# Side-chain changes in a minibinder against a streptococcal XRE family protein

The target, a putative XRE family transcriptional regulator from Streptococcus: MALDQFVAERIQTLRKDFHLTQEQLAEAAGLDVSSIAKIERGERSNIKVNTLEKIVDAFGLSMSTFFQQHVHDKDENASNDLSFEKFQKTLLRLSPEKRKEYLKLFEAIVNVESMQY

The starting minibinder, 93 residues long: GKEELRRRLEEILDMVEAAWADKTMPAAEKEREAFRIMRRLAALIPAAQRYSRDPEINELFGAVIMRITLLIEKLDRVRRAEDRRTGRGPGSR

Predicted starting complex, target first:
Amino acid sequence: MALDQFVAERIQTLRKDFHLTQEQLAEAAGLDVSSIAKIERGERSNIKVNTLEKIVDAFGLSMSTFFQQHVHDKDENASNDLSFEKFQKTLLRLSPEKRKEYLKLFEAIVNVESMQY
Amino acid sequence: GKEELRRRLEEILDMVEAAWADKTMPAAEKEREAFRIMRRLAALIPAAQRYSRDPEINELFGAVIMRITLLIEKLDRVRRAEDRRTGRGPGSR
Repeated sequence: MALDQFVAERIQTLRKDFHLTQEQLAEAAGLDVSSIAKIERGERSNIKVNTLEKIVDAFGLSMSTFFQQHVHDKDENASNDLSFEKFQKTLLRLSPEKRKEYLKLFEAIVNVESMQY
Repeated sequence: GKEELRRRLEEILDMVEAAWADKTMPAAEKEREAFRIMRRLAALIPAAQRYSRDPEINELFGAVIMRITLLIEKLDRVRRAEDRRTGRGPGSR
């Protein structure tokens, strides 16, 4: 699979898994909506690394994890696990007061996920 | 059951979308709305536990968490930008 095709398909799959429109992803990544649409259609084969990093960061992934494809990444829980990881990273950037407020609700959400095991 | 839980999770997604799209609501009010939405999600936890092995429910639950998280992240960026414009940085109280 060509690299630009891999990137286009993985971005679209992740976006759809999280029920995001192209506009919502573009806003989360700090990009124009046309950039997301062109990337997903394969019309932009020379994607700048910085542009890709912004999209990958919006999903809470590292670049290395984004390019890895594992059987476990296709588990029914994979998008749930990724969303919790992104939530945790986001909380760490908030003020201590807001982090504490969301941690109470996060603990309830994490308990639901833990009970799946 | 499951259809009721799906409907309520979809309603939460609609609430997040409405808060995201509203250009007239101040960022501070949107932050309070994000917290209210998280409380509504927490109230669904017992029902979500009953369907913990259902792939559709798990995907939807993860989508709800991601969407709320992106909203919180956006609002924090807006607040930091407003603080820089007004000189009310985090170290000044």

Binder helices 2 and 3 covered a hydrophobic surface formed by target Phe87, Tyr102, Leu105 and Ile109, with Lys86 and Arg93 alongside. Helices 1 and 3 met a more polar stretch, target Asp17 to Ala28. All structures and binding outcomes here were computed, not measured. Changed residues always belong to the binder, and the partners they touch to the target.

## Q49H and E73L

Gln49 lay against Val112 and Met115, while Glu73 formed salt bridges with Lys86 and Arg93. Together, Q49H and E73L left the predicted hold much looser than at the start. No reliable pose emerged, though removing the counter-charge for two basic residues was a plausible cause.

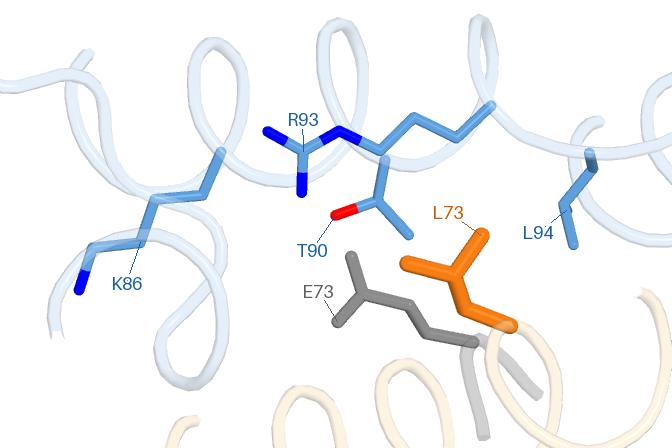
E73L beside target Lys86, Thr90 and Arg93, with the old side chain gray, the new one orange and target residues blue. The close-ups each come from a single predicted structure, whose polar contacts are dashed; some don't hold up in repeat predictions, and the text doesn't count them.

## N58S and R77L

Asn58 hydrogen-bonded to target Asn77, and binder Arg77 only grazed Glu27 and Ala28. With N58S and R77L, the binder was predicted to bind about as before. Serine kept the hydrogen bond and Leu77 had no lasting contact, so apparently little was given up.

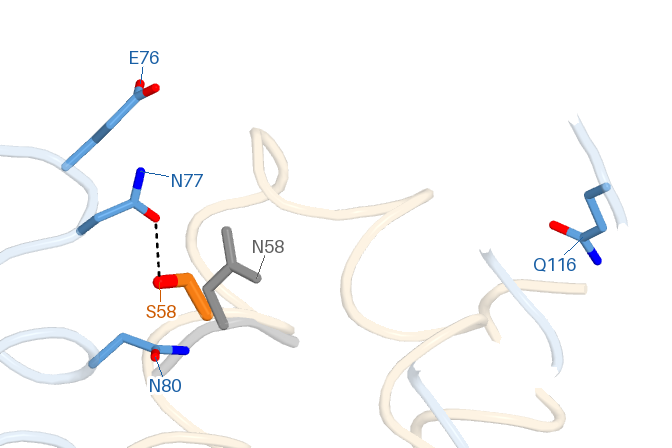
N58S near target Glu76, Asn77 and Asn80.

## G62Q

The backbone of Gly62 hydrogen-bonded to Ser83. Given G62Q, binding was expected to diminish. Glutamine touched Phe18, Ser79 and Ser83, but the backbone bond disappeared, suggesting that its bulk prevented a close approach between helices.

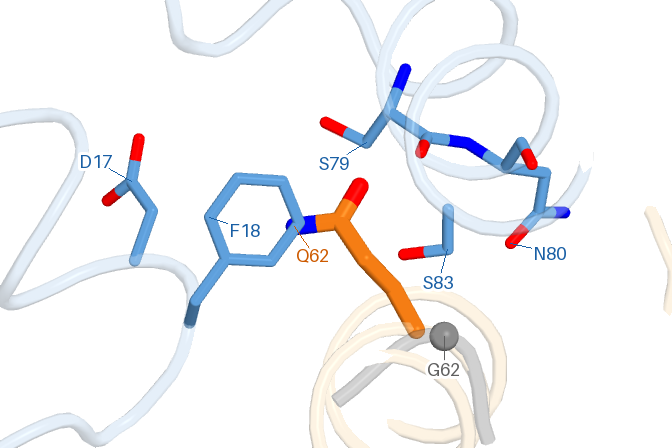
G62Q among target Phe18, Ser79 and Ser83.

## T69V

Thr69 sat against Lys86, Phe87 and Thr90. T69V made for a much worse predicted binder, with no dependable pose. Valine nearly matches threonine in shape, which pointed to the missing hydroxyl, but the contacts showed no role for that group.

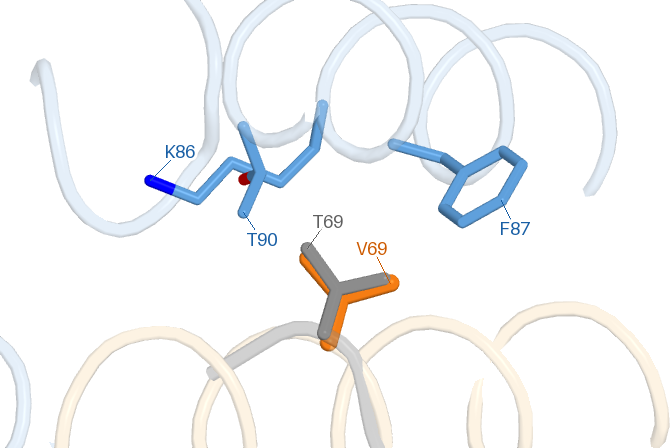
T69V with target Lys86, Phe87 and Thr90.

## M38L

Met38 reached Phe87, Tyr102, Leu105 and Ile109. M38L left the modelled hold essentially as it was. Leucine retained only Tyr102 and Leu105, seemingly enough hydrophobic contact here.

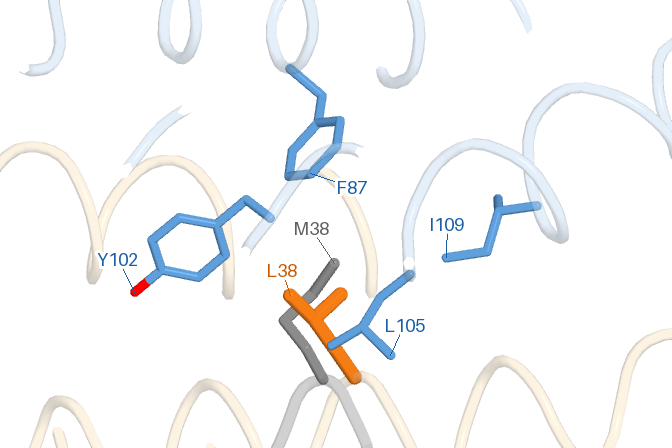
M38L facing target Phe87, Tyr102, Leu105 and Ile109.

## Q49V, E59D and I72V

Gln49 touched Val112 and Met115, Glu59 lay near the like-charged Asp17, and Ile72 met Leu94 and Tyr102. Once Q49V, E59D and I72V were in place, predicted binding was looser. Val49 shifted to Glu113, Asp59 paired with target Lys74, and Val72 lost Tyr102. Thinner hydrophobic packing may have hurt, although no single change was isolated.

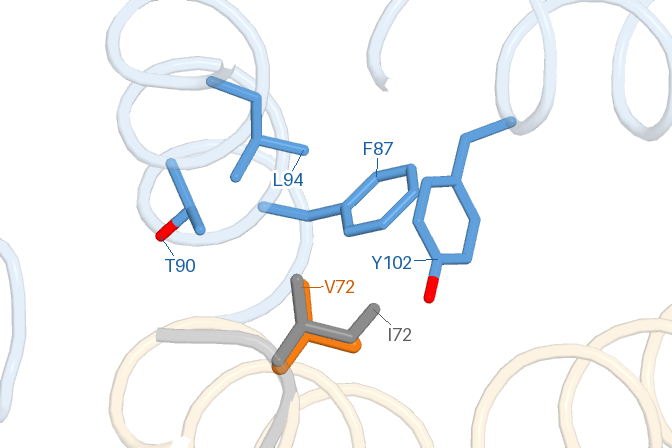
I72V near target Phe87, Leu94 and Tyr102.

## M38N, I72M and E73Y

Met38 and Ile72 both touched Tyr102, and Glu73 bridged Lys86 and Arg93. Given M38N, I72M and E73Y, expected binding fell sharply, and the binder could not be placed with confidence. Either a polar amide on the hydrophobic surface or the lost negative charge could have contributed.

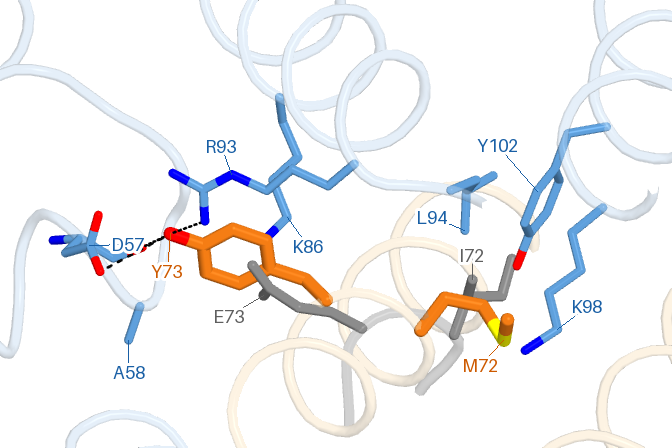
E73Y and I72M with target Lys86, Arg93, Leu94 and Tyr102.

## E59R

In the starting design, still the best so far, Glu59 faced another carboxylate on Asp17. E59R made for a better predicted binder and was carried forward. Arginine only brushed Asp17 and Ser79, so the gain probably came from relieving repulsion.

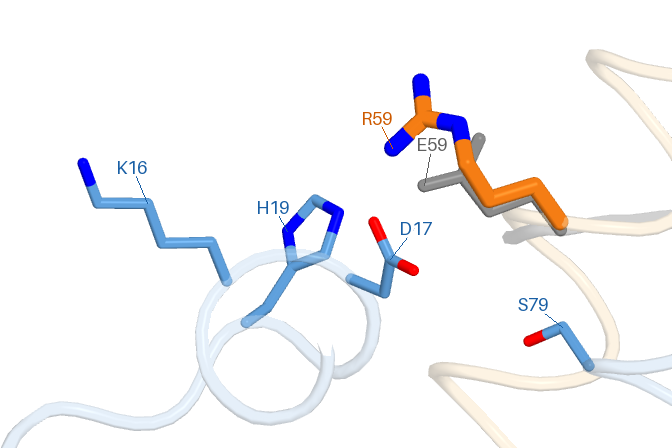
E59R near target Asp17, His19 and Ser79.

## R39K and E73D

Arg39 rested on Leu105, while Glu73 paired with Lys86 and Arg93. R39K with E73D loosened the predicted hold relative to the E59R design. Lys39 still touched Leu105; Asp73 met Thr90 and kept Arg93 but lost Lys86. The shorter acid probably could not span both charges.

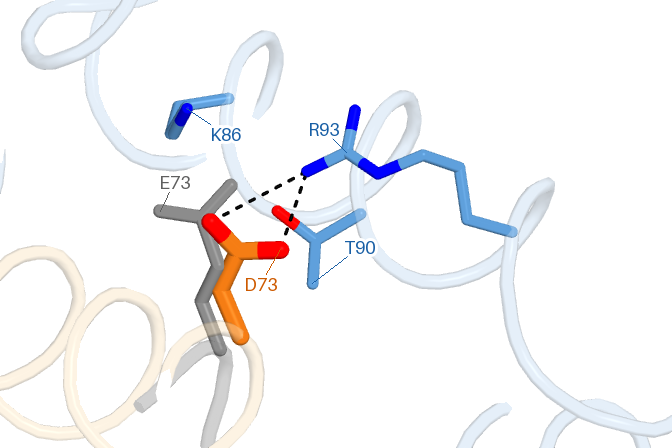
E73D with target Lys86, Thr90 and Arg93.

## E17K, R67N and L75I

Glu17 hydrogen-bonded to Gln24, Arg67 bonded to the His19 backbone and touched Leu20, and Leu75 had no regular partner. With E17K, R67N and L75I, the binder was predicted to bind more tightly, and all three were kept.

Lys17 and Asn67 both bonded to Gln24, and to the backbones of His19 and Phe18 respectively, while Ile75 only skimmed Tyr102. The richer hydrogen-bond network was a likely explanation, though the credit belonged to the set.

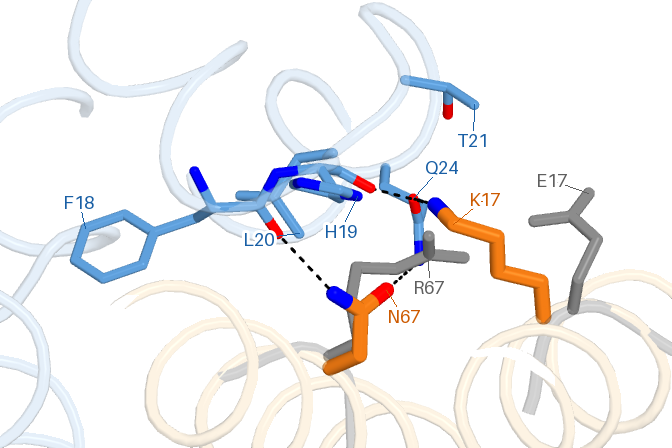
R67N and E17K beside target Phe18, His19 and Gln24.

## I45S and K74R

Ile45 leaned on Ile109 and Val112, and binder Lys74 formed a salt bridge with Glu27. Given I45S and K74R, expected binding improved, making this the best design so far. Ser45 hydrogen-bonded to the Ile109 backbone and Arg74 kept the bridge. Binder Met38 and Ala42 gained contacts with Ile109 and Ala108, so the smaller serine may have let helix 2 settle closer, but it was never tested alone.

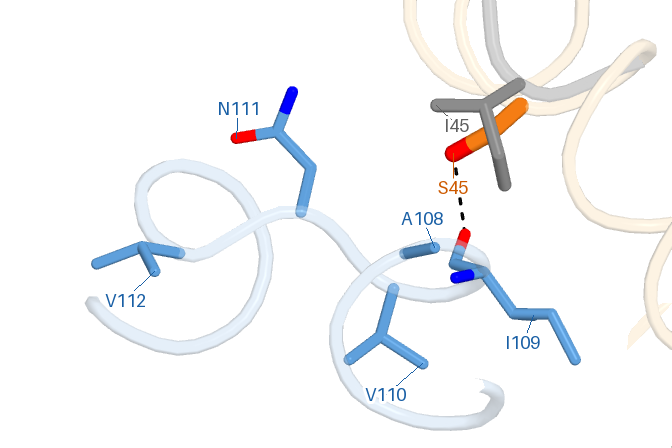
I45S against target Ala108, Ile109 and Val112.

## M66R and R79I

Met66 nestled among Phe18, Leu20, Ser83 and Lys86, while Arg79 sat near the like-charged Lys98. M66R and R79I made for a far worse predicted binder. Arg66 bonded to Ser83 and the target Phe59 backbone but left Leu20 and Lys86, and Ile79 hardly reached Lys98. Placing a charge in a partly hydrophobic pocket may have outweighed any relief of repulsion.

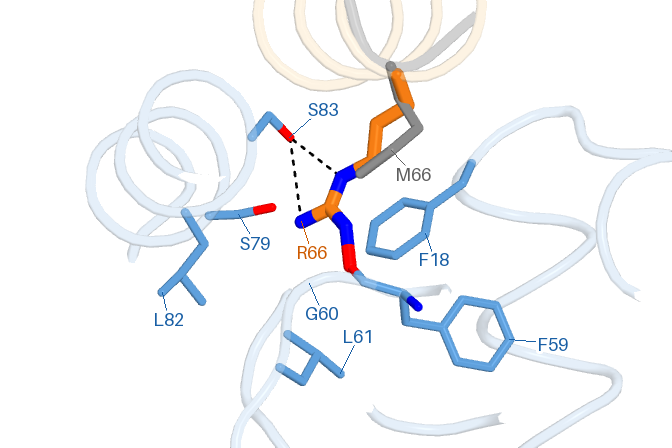
M66R among target Phe18, Phe59 and Ser83.

## K17L and L70V

Lys17 bonded to His19 and Gln24, and Leu70 covered Leu20, Gln24 and Ala28. K17L and L70V left the computed hold about as it was and were not kept. Each new residue touched only Gln24. Added packing elsewhere, including binder Ile65 on Phe87, perhaps compensated.

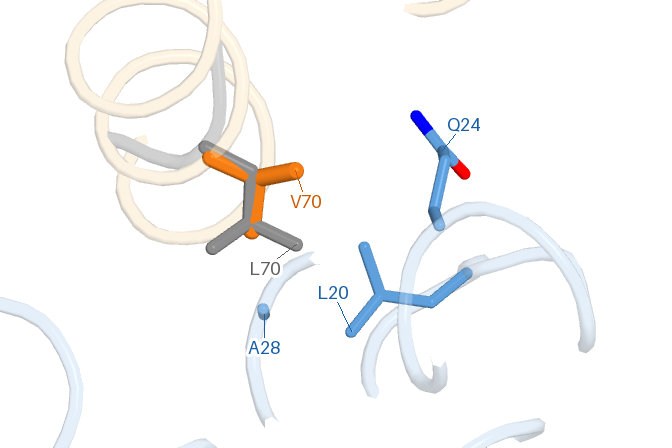
L70V near target Leu20, Gln24 and Ala28.

## K17M

The same Lys17, with its bonds to His19 and Gln24, was then changed alone. With K17M, modelled binding remained much as before. Methionine made only glancing contact with His19, Thr21 and Gln24, suggesting that the lysine's hydrogen bonds were dispensable.

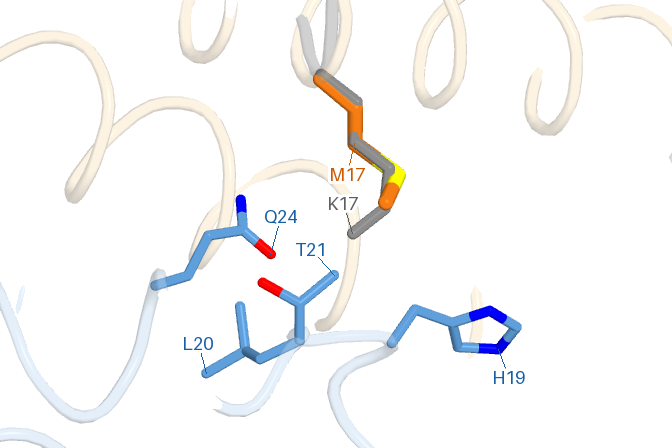
K17M beside target His19, Thr21 and Gln24.

## M38V, L41Y and I72L

Met38 spanned the hydrophobic surface, Leu41 touched Ile109, and Ile72 met Phe87 and Tyr102. Given M38V, L41Y and I72L, expected binding was essentially unaltered. Val38 retained only Leu105, but Tyr41 added Val112 and Leu72 added Leu105, possibly balancing the loss.

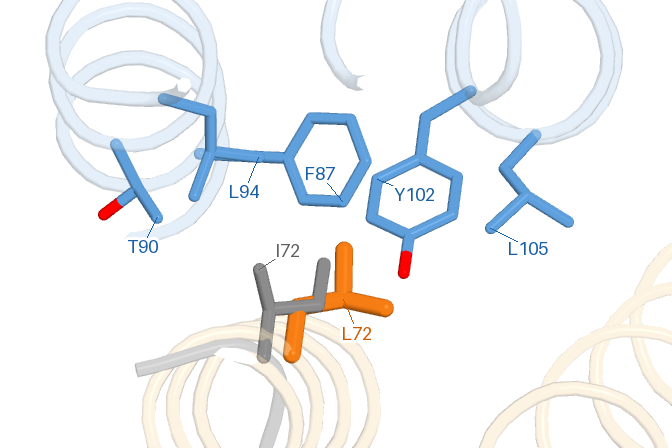
I72L with target Phe87, Tyr102 and Leu105.

## F35V and A63S

Phe35 lay across Glu101, Tyr102 and Leu105, and Ala63 against Phe18 and His19. F35V and A63S made for a binder of similar predicted strength. Val35 kept only Leu105, while Ser63 added hydrogen bonds to His19 and the Asp17 backbone. The effects may have cancelled, or both may have been small.

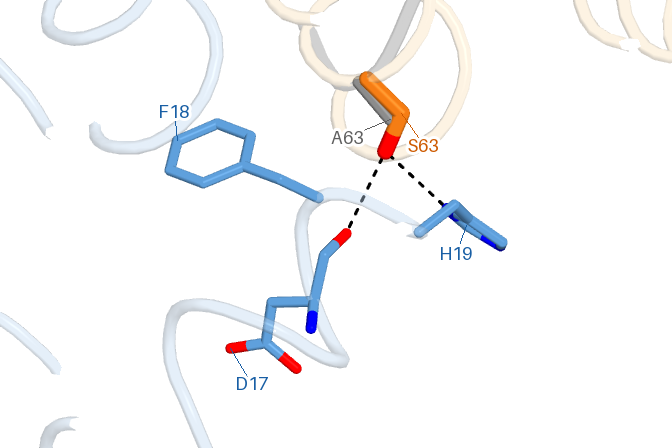
A63S beside target Asp17, Phe18 and His19.

## F61H

Phe61 contacted Phe84 and Ile109. F61H left the predicted hold roughly the same. Histidine kept a ring against Phe84 and exchanged the Ile109 contact for a hydrogen bond to Asn80, apparently an even trade.

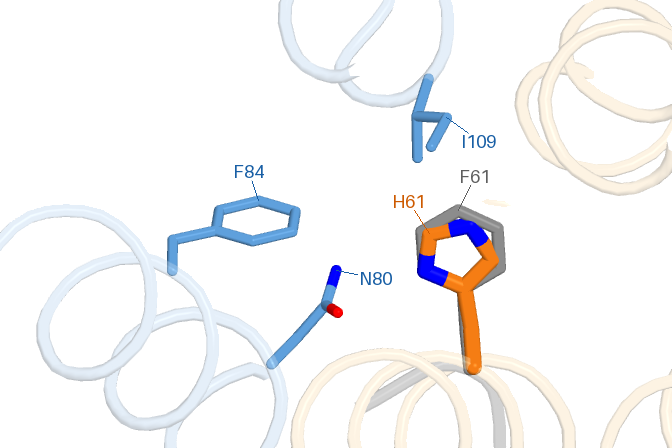
F61H near target Asn80, Phe84 and Ile109.

## W20N, N58Q and R79S

Trp20 covered Glu23, Gln24 and Glu27; Asn58 bonded to Asn77, Asn80 and the Glu76 backbone; Arg79 remained near Lys98. With W20N, N58Q and R79S, the binder was predicted to bind far more loosely. Asn20 scarcely reached Gln24, Gln58 kept only Asn80, and Ser79 had no stable partner. Losing the broad indole surface and the fit of the shorter amide could both have mattered.

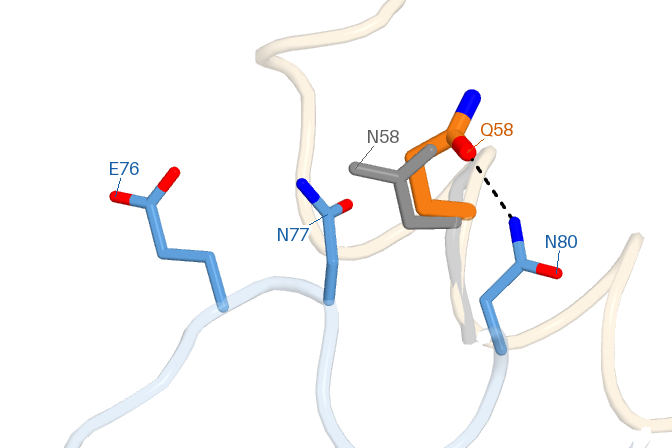
N58Q with target Glu76, Asn77 and Asn80.

## M38Y and M66I

Met38 touched Phe87, Tyr102, Leu105 and Ile109, and Met66 touched Phe18, Leu20, Ser83 and Lys86. Given M38Y and M66I, expected binding was greatly diminished. Tyr38 met only Leu105 and Phe106, and Ile66 lost Ser83. A bulky ring and a branched chain probably fitted less well than the flexible methionines, though their effects could not be separated.

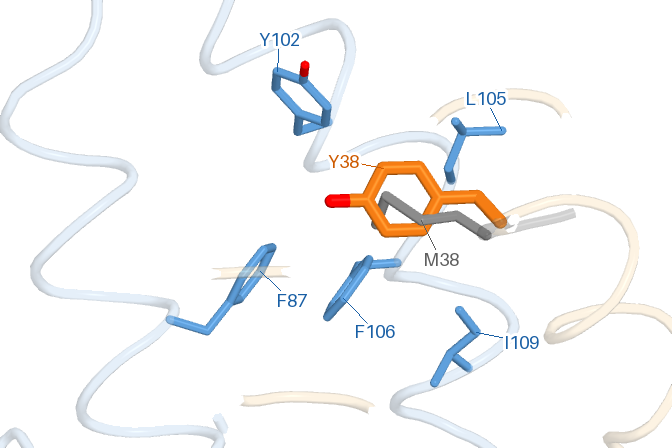
M38Y facing target Tyr102, Leu105, Phe106 and Ile109.

## The design with E17K, I45S, E59R, R67N, K74R and L75I

The best design overall carried these six changes. Its interface was modelled with confidence, and it was predicted to bind far better than the start.

Its sequence: GKEELRRRLEEILDMVKAAWADKTMPAAEKEREAFRIMRRLAALSPAAQRYSRDPEINRLFGAVIMNITLLIERIDRVRRAEDRRTGRGPGSR

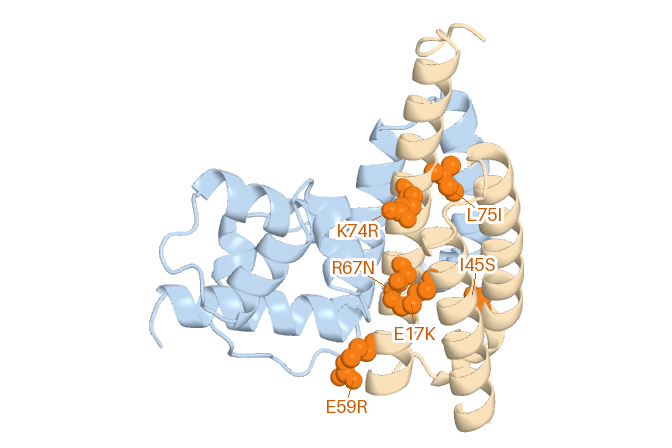
The whole final complex, with the target pale blue, the binder pale orange and side chains that differ from the start as orange spheres.

## What this target wants from a binder

Along binder helix 3, the predictions favored glycine at 62 for a close approach to target Ser83, flexible methionine at 66, threonine at 69, and glutamate at 73, long enough to reach target Lys86. The target's hydrophobic surface suited aliphatic side chains at binder positions 38 and 72. Binder Trp20 and Asn58 seemed worth keeping, although serine was tolerated at 58.

The predictions also favored arginine over an acid at 59, near target Asp17. Backbone-bonding Ser45 and Asn67, and Arg74 opposite target Glu27, were favored within combinations. Binder positions 17, 35, 41, 61, 63 and 70 allowed some latitude.

The clearest changes to avoid were glutamine at 62 and valine at 69, each tested alone. Combined changes also argued against replacing binder Glu73 or Met66, or putting asparagine or tyrosine at 38.